# Nanobody substitutions against an excisionase family protein

The nanobody covers a largely helical surface of an excisionase family DNA binding protein from Actinomycetes, where leucines, a valine and a tyrosine lie among polar side chains. All structures and binding outcomes here come from computation, and none has been measured.

Target sequence: MSAPSITRTDEQSHTLLTVEQAARRLSLGRTTMFQLIKTGAVVSVRIGRARRVPVEALDAYVEELTGKHAA

Starting nanobody: EVQLVESGGGLVQPGGSLTLSCAASGFTFSDYFMAWYRQAPGKKRELVAGILPEGFAVYMDSVKGRFTISRDNAKNSVYLQMNSLRAEDTAVYYCAAANLYTRPRGGNFDYWGQGTLVTVSS

Co-folded model of the target and the binder:
């Protein structure tokens, strides 16, 4: 049970996803992903007129749901 | 009134299989991340598996390939299929629910069930 260090694959780990792509990554509906963004549970950015979701924001959300270590 | 009621625990031989069920009521099930935790005597409670409303699932390493979490949103139920059971899987298993939209904190779930005992013994 070693916890892997949080290592991201270099350039490809900084992918920005559309809201729809982010929803599909977590198998969620698009409306659900918008709500997660609205409440701040998933971090997003605006690039011009578009809203984008960093892949690392989705990873962070899953890690917070599951806990990284026993409390 | 919120309730999470686990069932399906029992005595099983090593290598055997068991299905746990958790029936939920009192909240909008599709708004919740559902999870199974377990606690063996003398140990801290640990996450076993969790599942988002549309089926995205996560597992602790020691159960991957042996356990499968699933949910039925029409029945407000979550399940844990446990195969290839080992003595170290002996524990009280707890169902837990966390609201998707609040900032989640590992181990800090909104609701917990009473637990169901799984004993894996010869």
């Amino acid at each position: 049970m070693s916890a892997p260090s949080i290592t991201r694959t270099d350039e490809q780990s900084h992918t920005l996803l559309t809201v729809e792509q982010a929803a599909r990554r977590l198998s969620l509906g698009r409306t659900t992903m918008f709500q997660l963004i609205k409440t701040g549970a998933v971090v997003s950015v605006r690039i011009g007129r578009a809203r984008r979701v960093p892949v690392e924001a989705l990873d962070a959300y899953v890690e917070e749901l599951t806990g990284k270590h026993a409390a | 009134e919120v309730q999470l009621v686990e069932s399906g625990g029992g005595l099983v031989q090593p290598g055997g299989s068991l299905t746990l069920s958790c029936a939920a009521s009192g909240f909008t099930f599709s708004d919740y991340f559902m999870a199974w935790y377990r606690q063996a005597p003398g140990k801290k409670r640990e996450l076993v598996a969790g599942i988002l409303p549309e089926g995205f699932a996560v597992y602790m390493d020691s159960v991957k390939g042996r356990f499968t979490i699933s949910r039925d949103n029409a029945k407000n139920s979550v399940y844990l299929q446990m195969n290839s059971l080992r003595a170290e899987d002996t524990a009280v298993y707890y169902c837990a629910a966390a609201n998707l939209y609040t900032r989640p904190r590992g181990g800090n779930f909104d609701y917990w069930g009473q637990g169901t005992l799984v004993t894996v013994s010869s």

Numbering is sequential along each chain and follows no antibody scheme. Residues belong to the binder unless marked as the target's.

In the starting design, which is the first running best, F33 of CDR1 rests on target L65 and T66, and framework L47 also meets target T66. CDR2 covers target L26, S27 and V62, while CDR3 reaches from target T32, Q35, L36 and T39 to target Y61, E64 and L65.

1. Provided L52I and R105N are present, the binder's hold is predicted to loosen sharply. Beforehand, L52 in CDR2 lies against target L26, and R105 in CDR3 grazes target E64. The candidate has no reliable placement, so neither substitution can be singled out. The starting design stays.

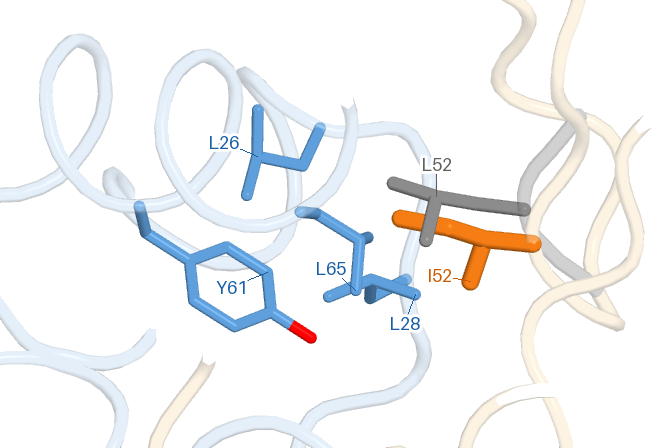
L52I is shown with the old side chain in gray, the new one in orange, and target L26, L28, Y61 and L65 in blue. The close-ups each come from a single predicted structure, whose polar contacts are dashed; the text counts only contacts that most of the models share.

2. If E54G, L100I and P104V are introduced, binding is expected to improve. I100 keeps the backbone hydrogen bond to target Y61, while position 54 eases away from target S27 and position 104 from target Y61, E64 and L65. These lighter contacts do not explain the gain. All three substitutions enter the running best.

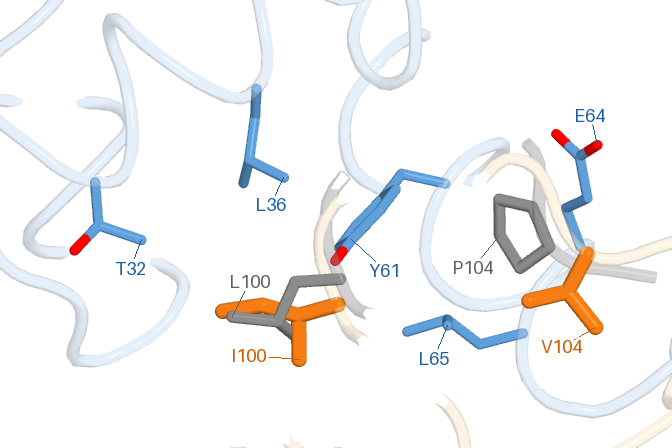
L100I and P104V appear with target T32, L36, Y61, E64 and L65.

3. For Y32N with Y101G, the computed verdict is destabilizing for binding. Position 32 has no lasting contact in either form. Y101 in CDR3 lies across target T32, Q35 and L36, with a backbone hydrogen bond to target T39, whereas glycine only brushes target L36. Losing the ring probably accounts for the decline, and the pair is dropped.

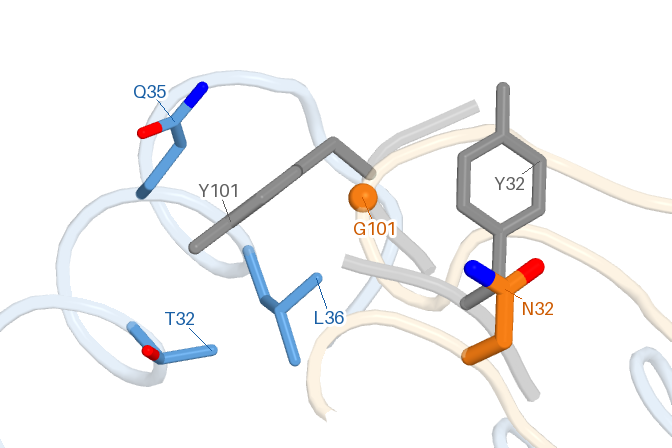
Y101G and Y32N are drawn with target T32, Q35 and L36.

4. With P53Y, Y59F and I100Y present, the modelled hold loosens greatly. Position 53 stays marginal and position 59 stays out of steady contact. Y100 adds packing on target L28 and G54 gains a backbone hydrogen bond to target S27, but Y101 loses its bond to target T39. The added bulk may unsettle CDR3. Candidate 2 remains the running best.

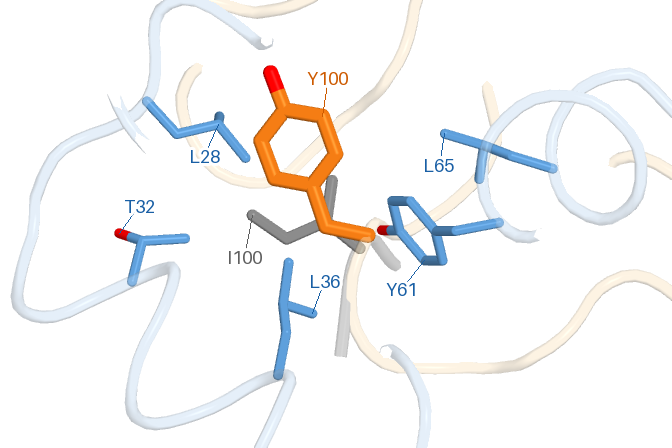
I100Y is shown among target L28, T32, L36, Y61 and L65.

5. If F56A and Y101G are introduced, predicted binding weakens severely, and neither is kept. They remove the rings that cover target R25 and L26 and target T32, Q35 and L36, leaving no dependable pose. The fall exceeds that of candidate 3, which suggests that F56 also contributes.

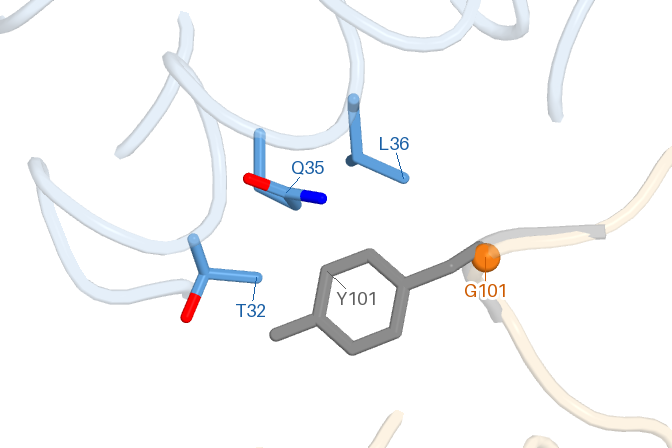
Y101G is laid onto the earlier design's pose beside target T32, Q35 and L36.

6. The variant with F33L and P53G is computed to be strongly destabilizing for binding and is set aside. Leucine holds target L65 but loses target T66, perhaps because it covers less surface than a ring. Position 53 loses a faint contact with target L28, and Y101 trades its hydrogen bond to target T39 for one to target T32.

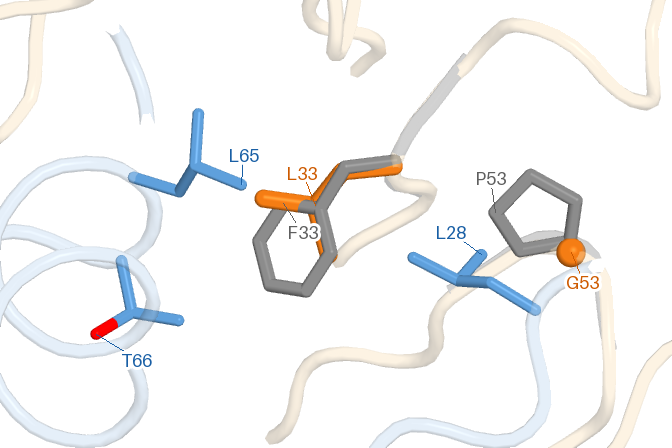
F33L and P53G appear with target L28, L65 and T66.

7. Provided P53A, G54R and Y101L are present, a much looser hold is expected. The substitutions alter two CDR2 residues near target S27 and L28 and remove the ring from target T32, Q35 and L36. No credible complex emerges to separate their effects, and none carries forward.

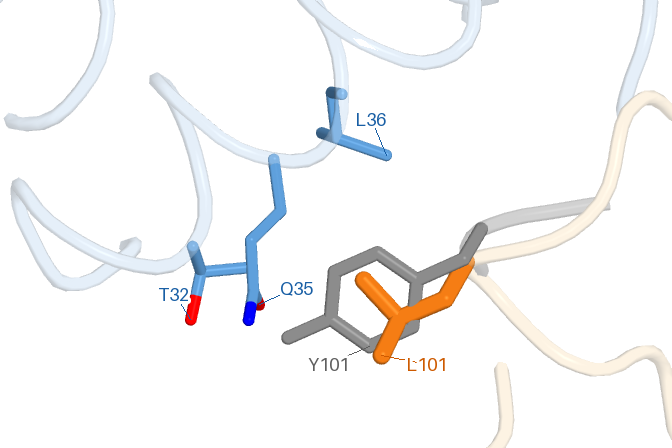
Y101L is drawn beside target T32, Q35 and L36.

8. If G54T and R103K are introduced, modelled binding becomes far weaker. In the running best, G54 skims target S27, while R103 rests on target A41 and forms a salt bridge with target E64. Lysine preserves the charge, but the pose is too uncertain to show whether the bridge survives. Both are dropped.

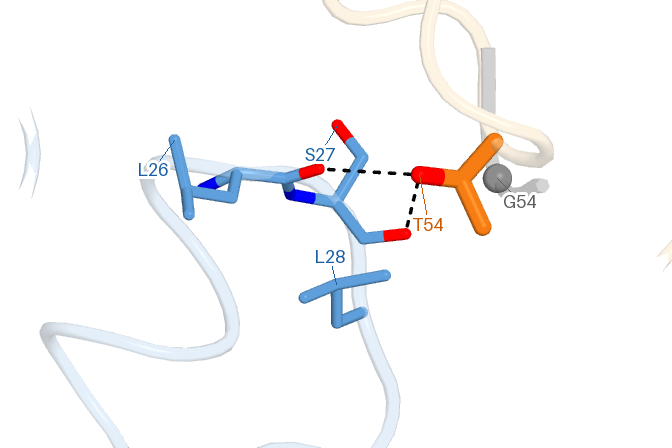
G54T is shown with target L26, S27 and L28.

9. For G54D with G106R, the predicted verdict is heavily destabilizing for binding. The glycines lightly touch target S27 and target G67 and H69, respectively. Charged side chains might crowd these sites or restrict the loops, though no reliable pose confirms it. Candidate 2 stands.

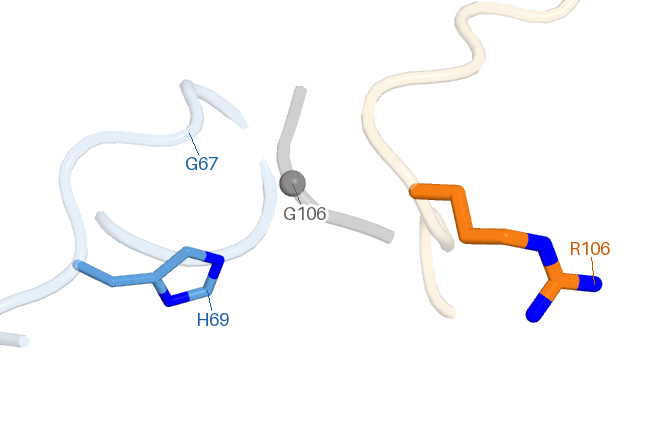
G106R is overlaid on the earlier design's pose near target G67 and H69.

10. With L52F and F109H present, the computed hold slackens greatly, and the pair is discarded. Position 52 exchanges target L26 for target L28, Y61, V62 and L65. Position 109 goes from grazing target L65 to hydrogen bonding with its backbone. The broader contacts leave the loss unexplained.

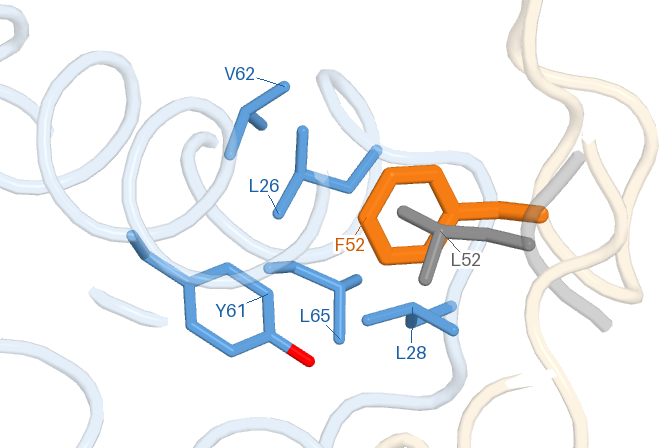
L52F appears among target L26, L28, Y61, V62 and L65.

11. If R103P and D110Q are introduced, binding is predicted to improve. P103 gives up the salt bridge but nestles against target A41, Y61 and E64, while position 110 has no steady contact before or after. Proline's compact ring plausibly suits this partly nonpolar patch and stiffens CDR3. This candidate becomes the running best.

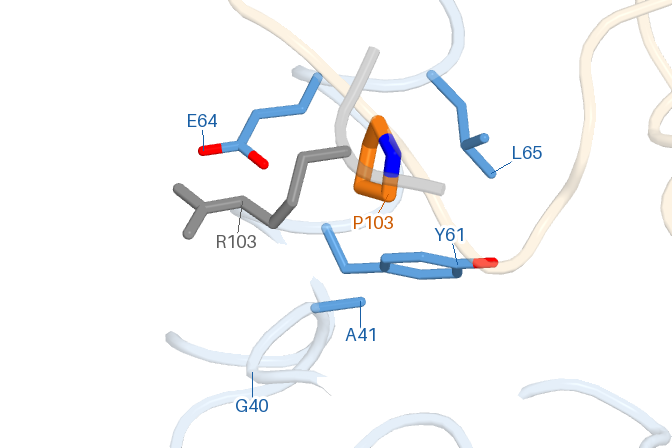
R103P is drawn with target G40, A41, Y61, E64 and L65.

12. The variant with F33R and N99V is modelled as strongly destabilizing for binding and is not kept. R33 retains target L65 but loses target T66, placing a charge by a nonpolar side chain, which is probably costly. Position 99 loses its slight touch on target L65. L52 and V58 gain packing, but Y101 leaves target L36 and P103 leaves target Y61.

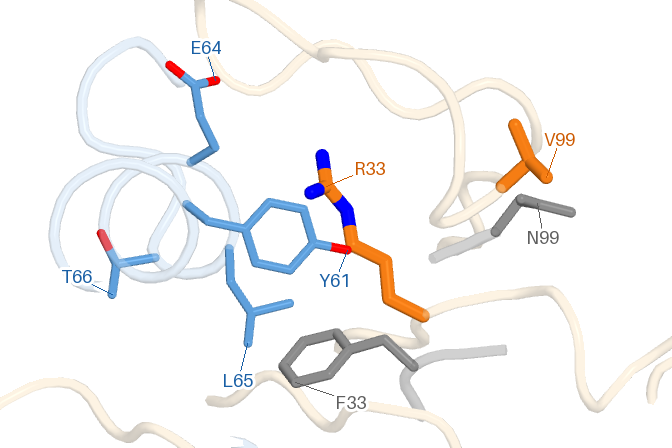
F33R and N99V are shown with target Y61, E64, L65 and T66.

13. Provided F33P, L52G and F109Y are present, the hold is expected to loosen drastically. F33 and L52 previously cover target L65, T66 and L26, while F109 only skims target L65. Shrinking two hydrophobic side chains is a plausible cause, but the candidate cannot be placed with confidence. Candidate 11 stays.

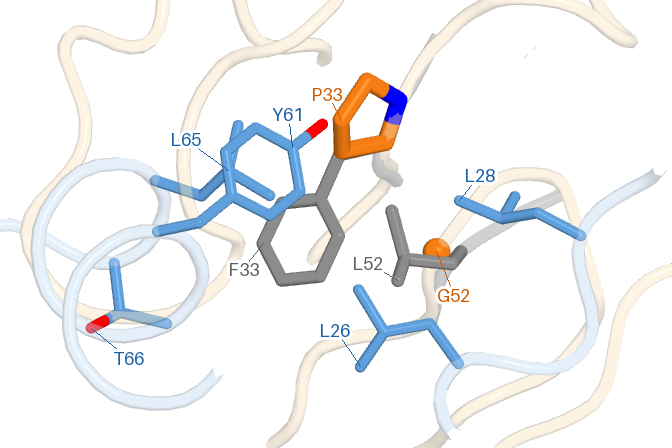
L52G and F33P are laid onto the earlier design's pose with target L26, L28, Y61, L65 and T66.

14. If F33L, F56W and G106M are introduced, computed binding weakens greatly. L33 again loses target T66, W56 reaches target V62 as well as L26, and position 106 grazes target E64 in place of G67 and A70. The binder shifts, possibly to fit the larger side chains, and P103 comes off target A41 and Y61. All three are dropped.

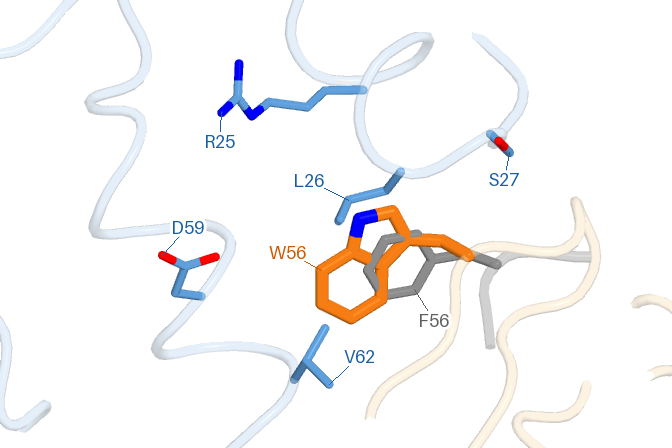
F56W appears with target R25, L26, S27, D59 and V62.

15. For G54S with P103V, the modelled verdict is sharply destabilizing for binding. Serine presses closer to target S27 and L28 and hydrogen bonds to the backbone of target L26. V103 swaps target A41 for L65. The loops may depend on the backbone shapes of glycine and proline, both of which stay in the running best.

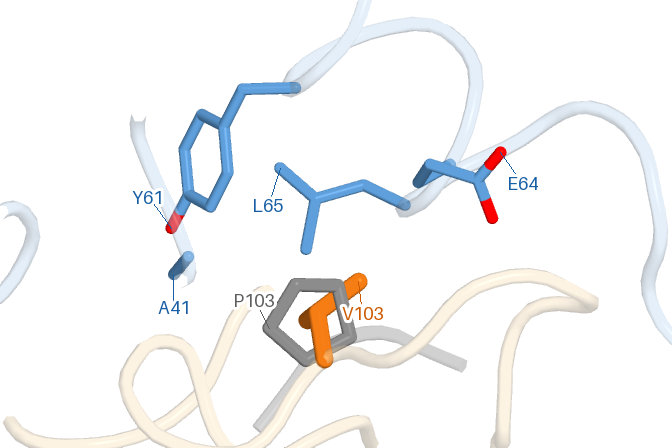
P103V is drawn beside target A41, Y61, E64 and L65.

16. With G54E and Y101G present, the predicted hold is far looser, and neither is retained. Glutamate returns to the position near target S27 and L28, and the ring over target T32, Q35 and L36 disappears. No trustworthy pose results, though the decline agrees with earlier losses of Y101.

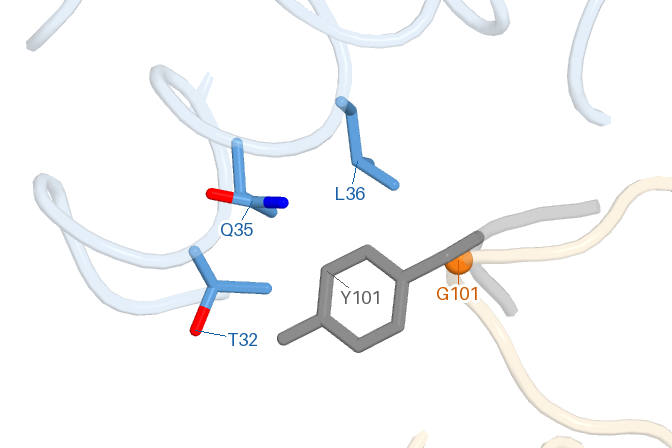
Y101G is shown with target T32, Q35 and L36.

17. If Y101T and P103R are introduced, binding is expected to weaken severely. Threonine still meets target Q35 and L36 but misses target T32. Arginine leaves the proline's patch to hydrogen bond with the backbone of target G40. Lost CDR3 packing probably outweighs this bond and a new contact between V58 and target V62. The running best is unchanged.

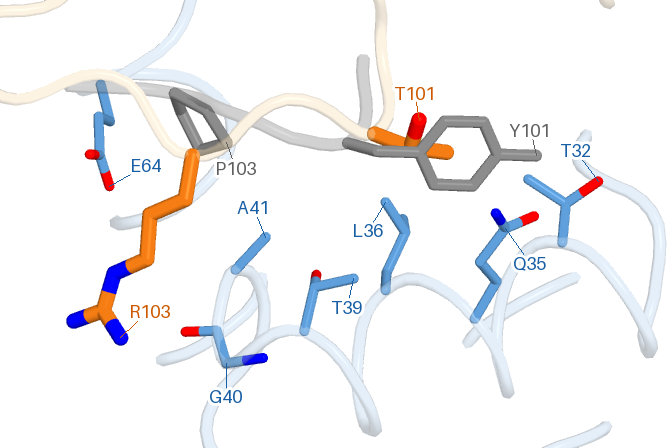
Y101T and P103R appear with target T32, Q35, L36, T39, G40, A41 and E64.

18. The variant with V104P and F109Y is predicted to be stabilizing for binding and becomes the running best. Where the old residues make only glancing contacts, P104 rests on target L65 and Y109 hydrogen bonds to that residue's backbone, presumably through its added hydroxyl. L52 also reaches target L65. Enclosing this leucine may outweigh the loss of a hydrogen bond from Y37 to the backbone of target T66.

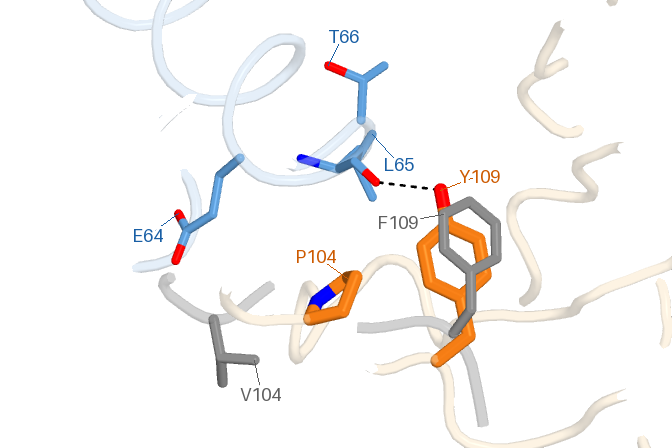
F109Y and V104P are drawn with target E64, L65 and T66.

Candidate 18 is the best overall, with a confidently modelled interface and far better predicted binding than the start. It carries E54G, L100I, R103P, F109Y and D110Q, with position 104 back at its original proline.

Final nanobody: EVQLVESGGGLVQPGGSLTLSCAASGFTFSDYFMAWYRQAPGKKRELVAGILPGGFAVYMDSVKGRFTISRDNAKNSVYLQMNSLRAEDTAVYYCAAANIYTPPRGGNYQYWGQGTLVTVSS

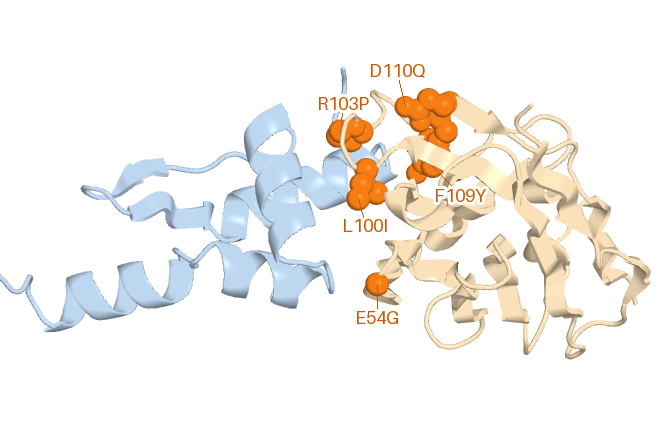
The whole final complex shows the target in pale blue, the binder in pale orange, and side chains that differ from the start as orange spheres.

The predictions favor a nonpolar enclosure of target L65 by F33, L52, P103 and P104, with Y109 bonding to its backbone. L52 and aromatic F56 cover target L26, F56 also meets target V62, and L47 covers target T66. In CDR3 they favor an aliphatic residue at 100, its backbone bonded to target Y61, and tyrosine at 101, spanning target T32, Q35 and L36 with a backbone bond to target T39. Proline at 103 fits target A41 and Y61, while R105 supplies a salt bridge to target E64.

The predictions argue against replacing F33, L52, F56 or Y101, adding a side chain at G54 or G106, and trading existing packing for extra hydrogen bonds. Every candidate combines substitutions, so each preference at a single position remains an inference.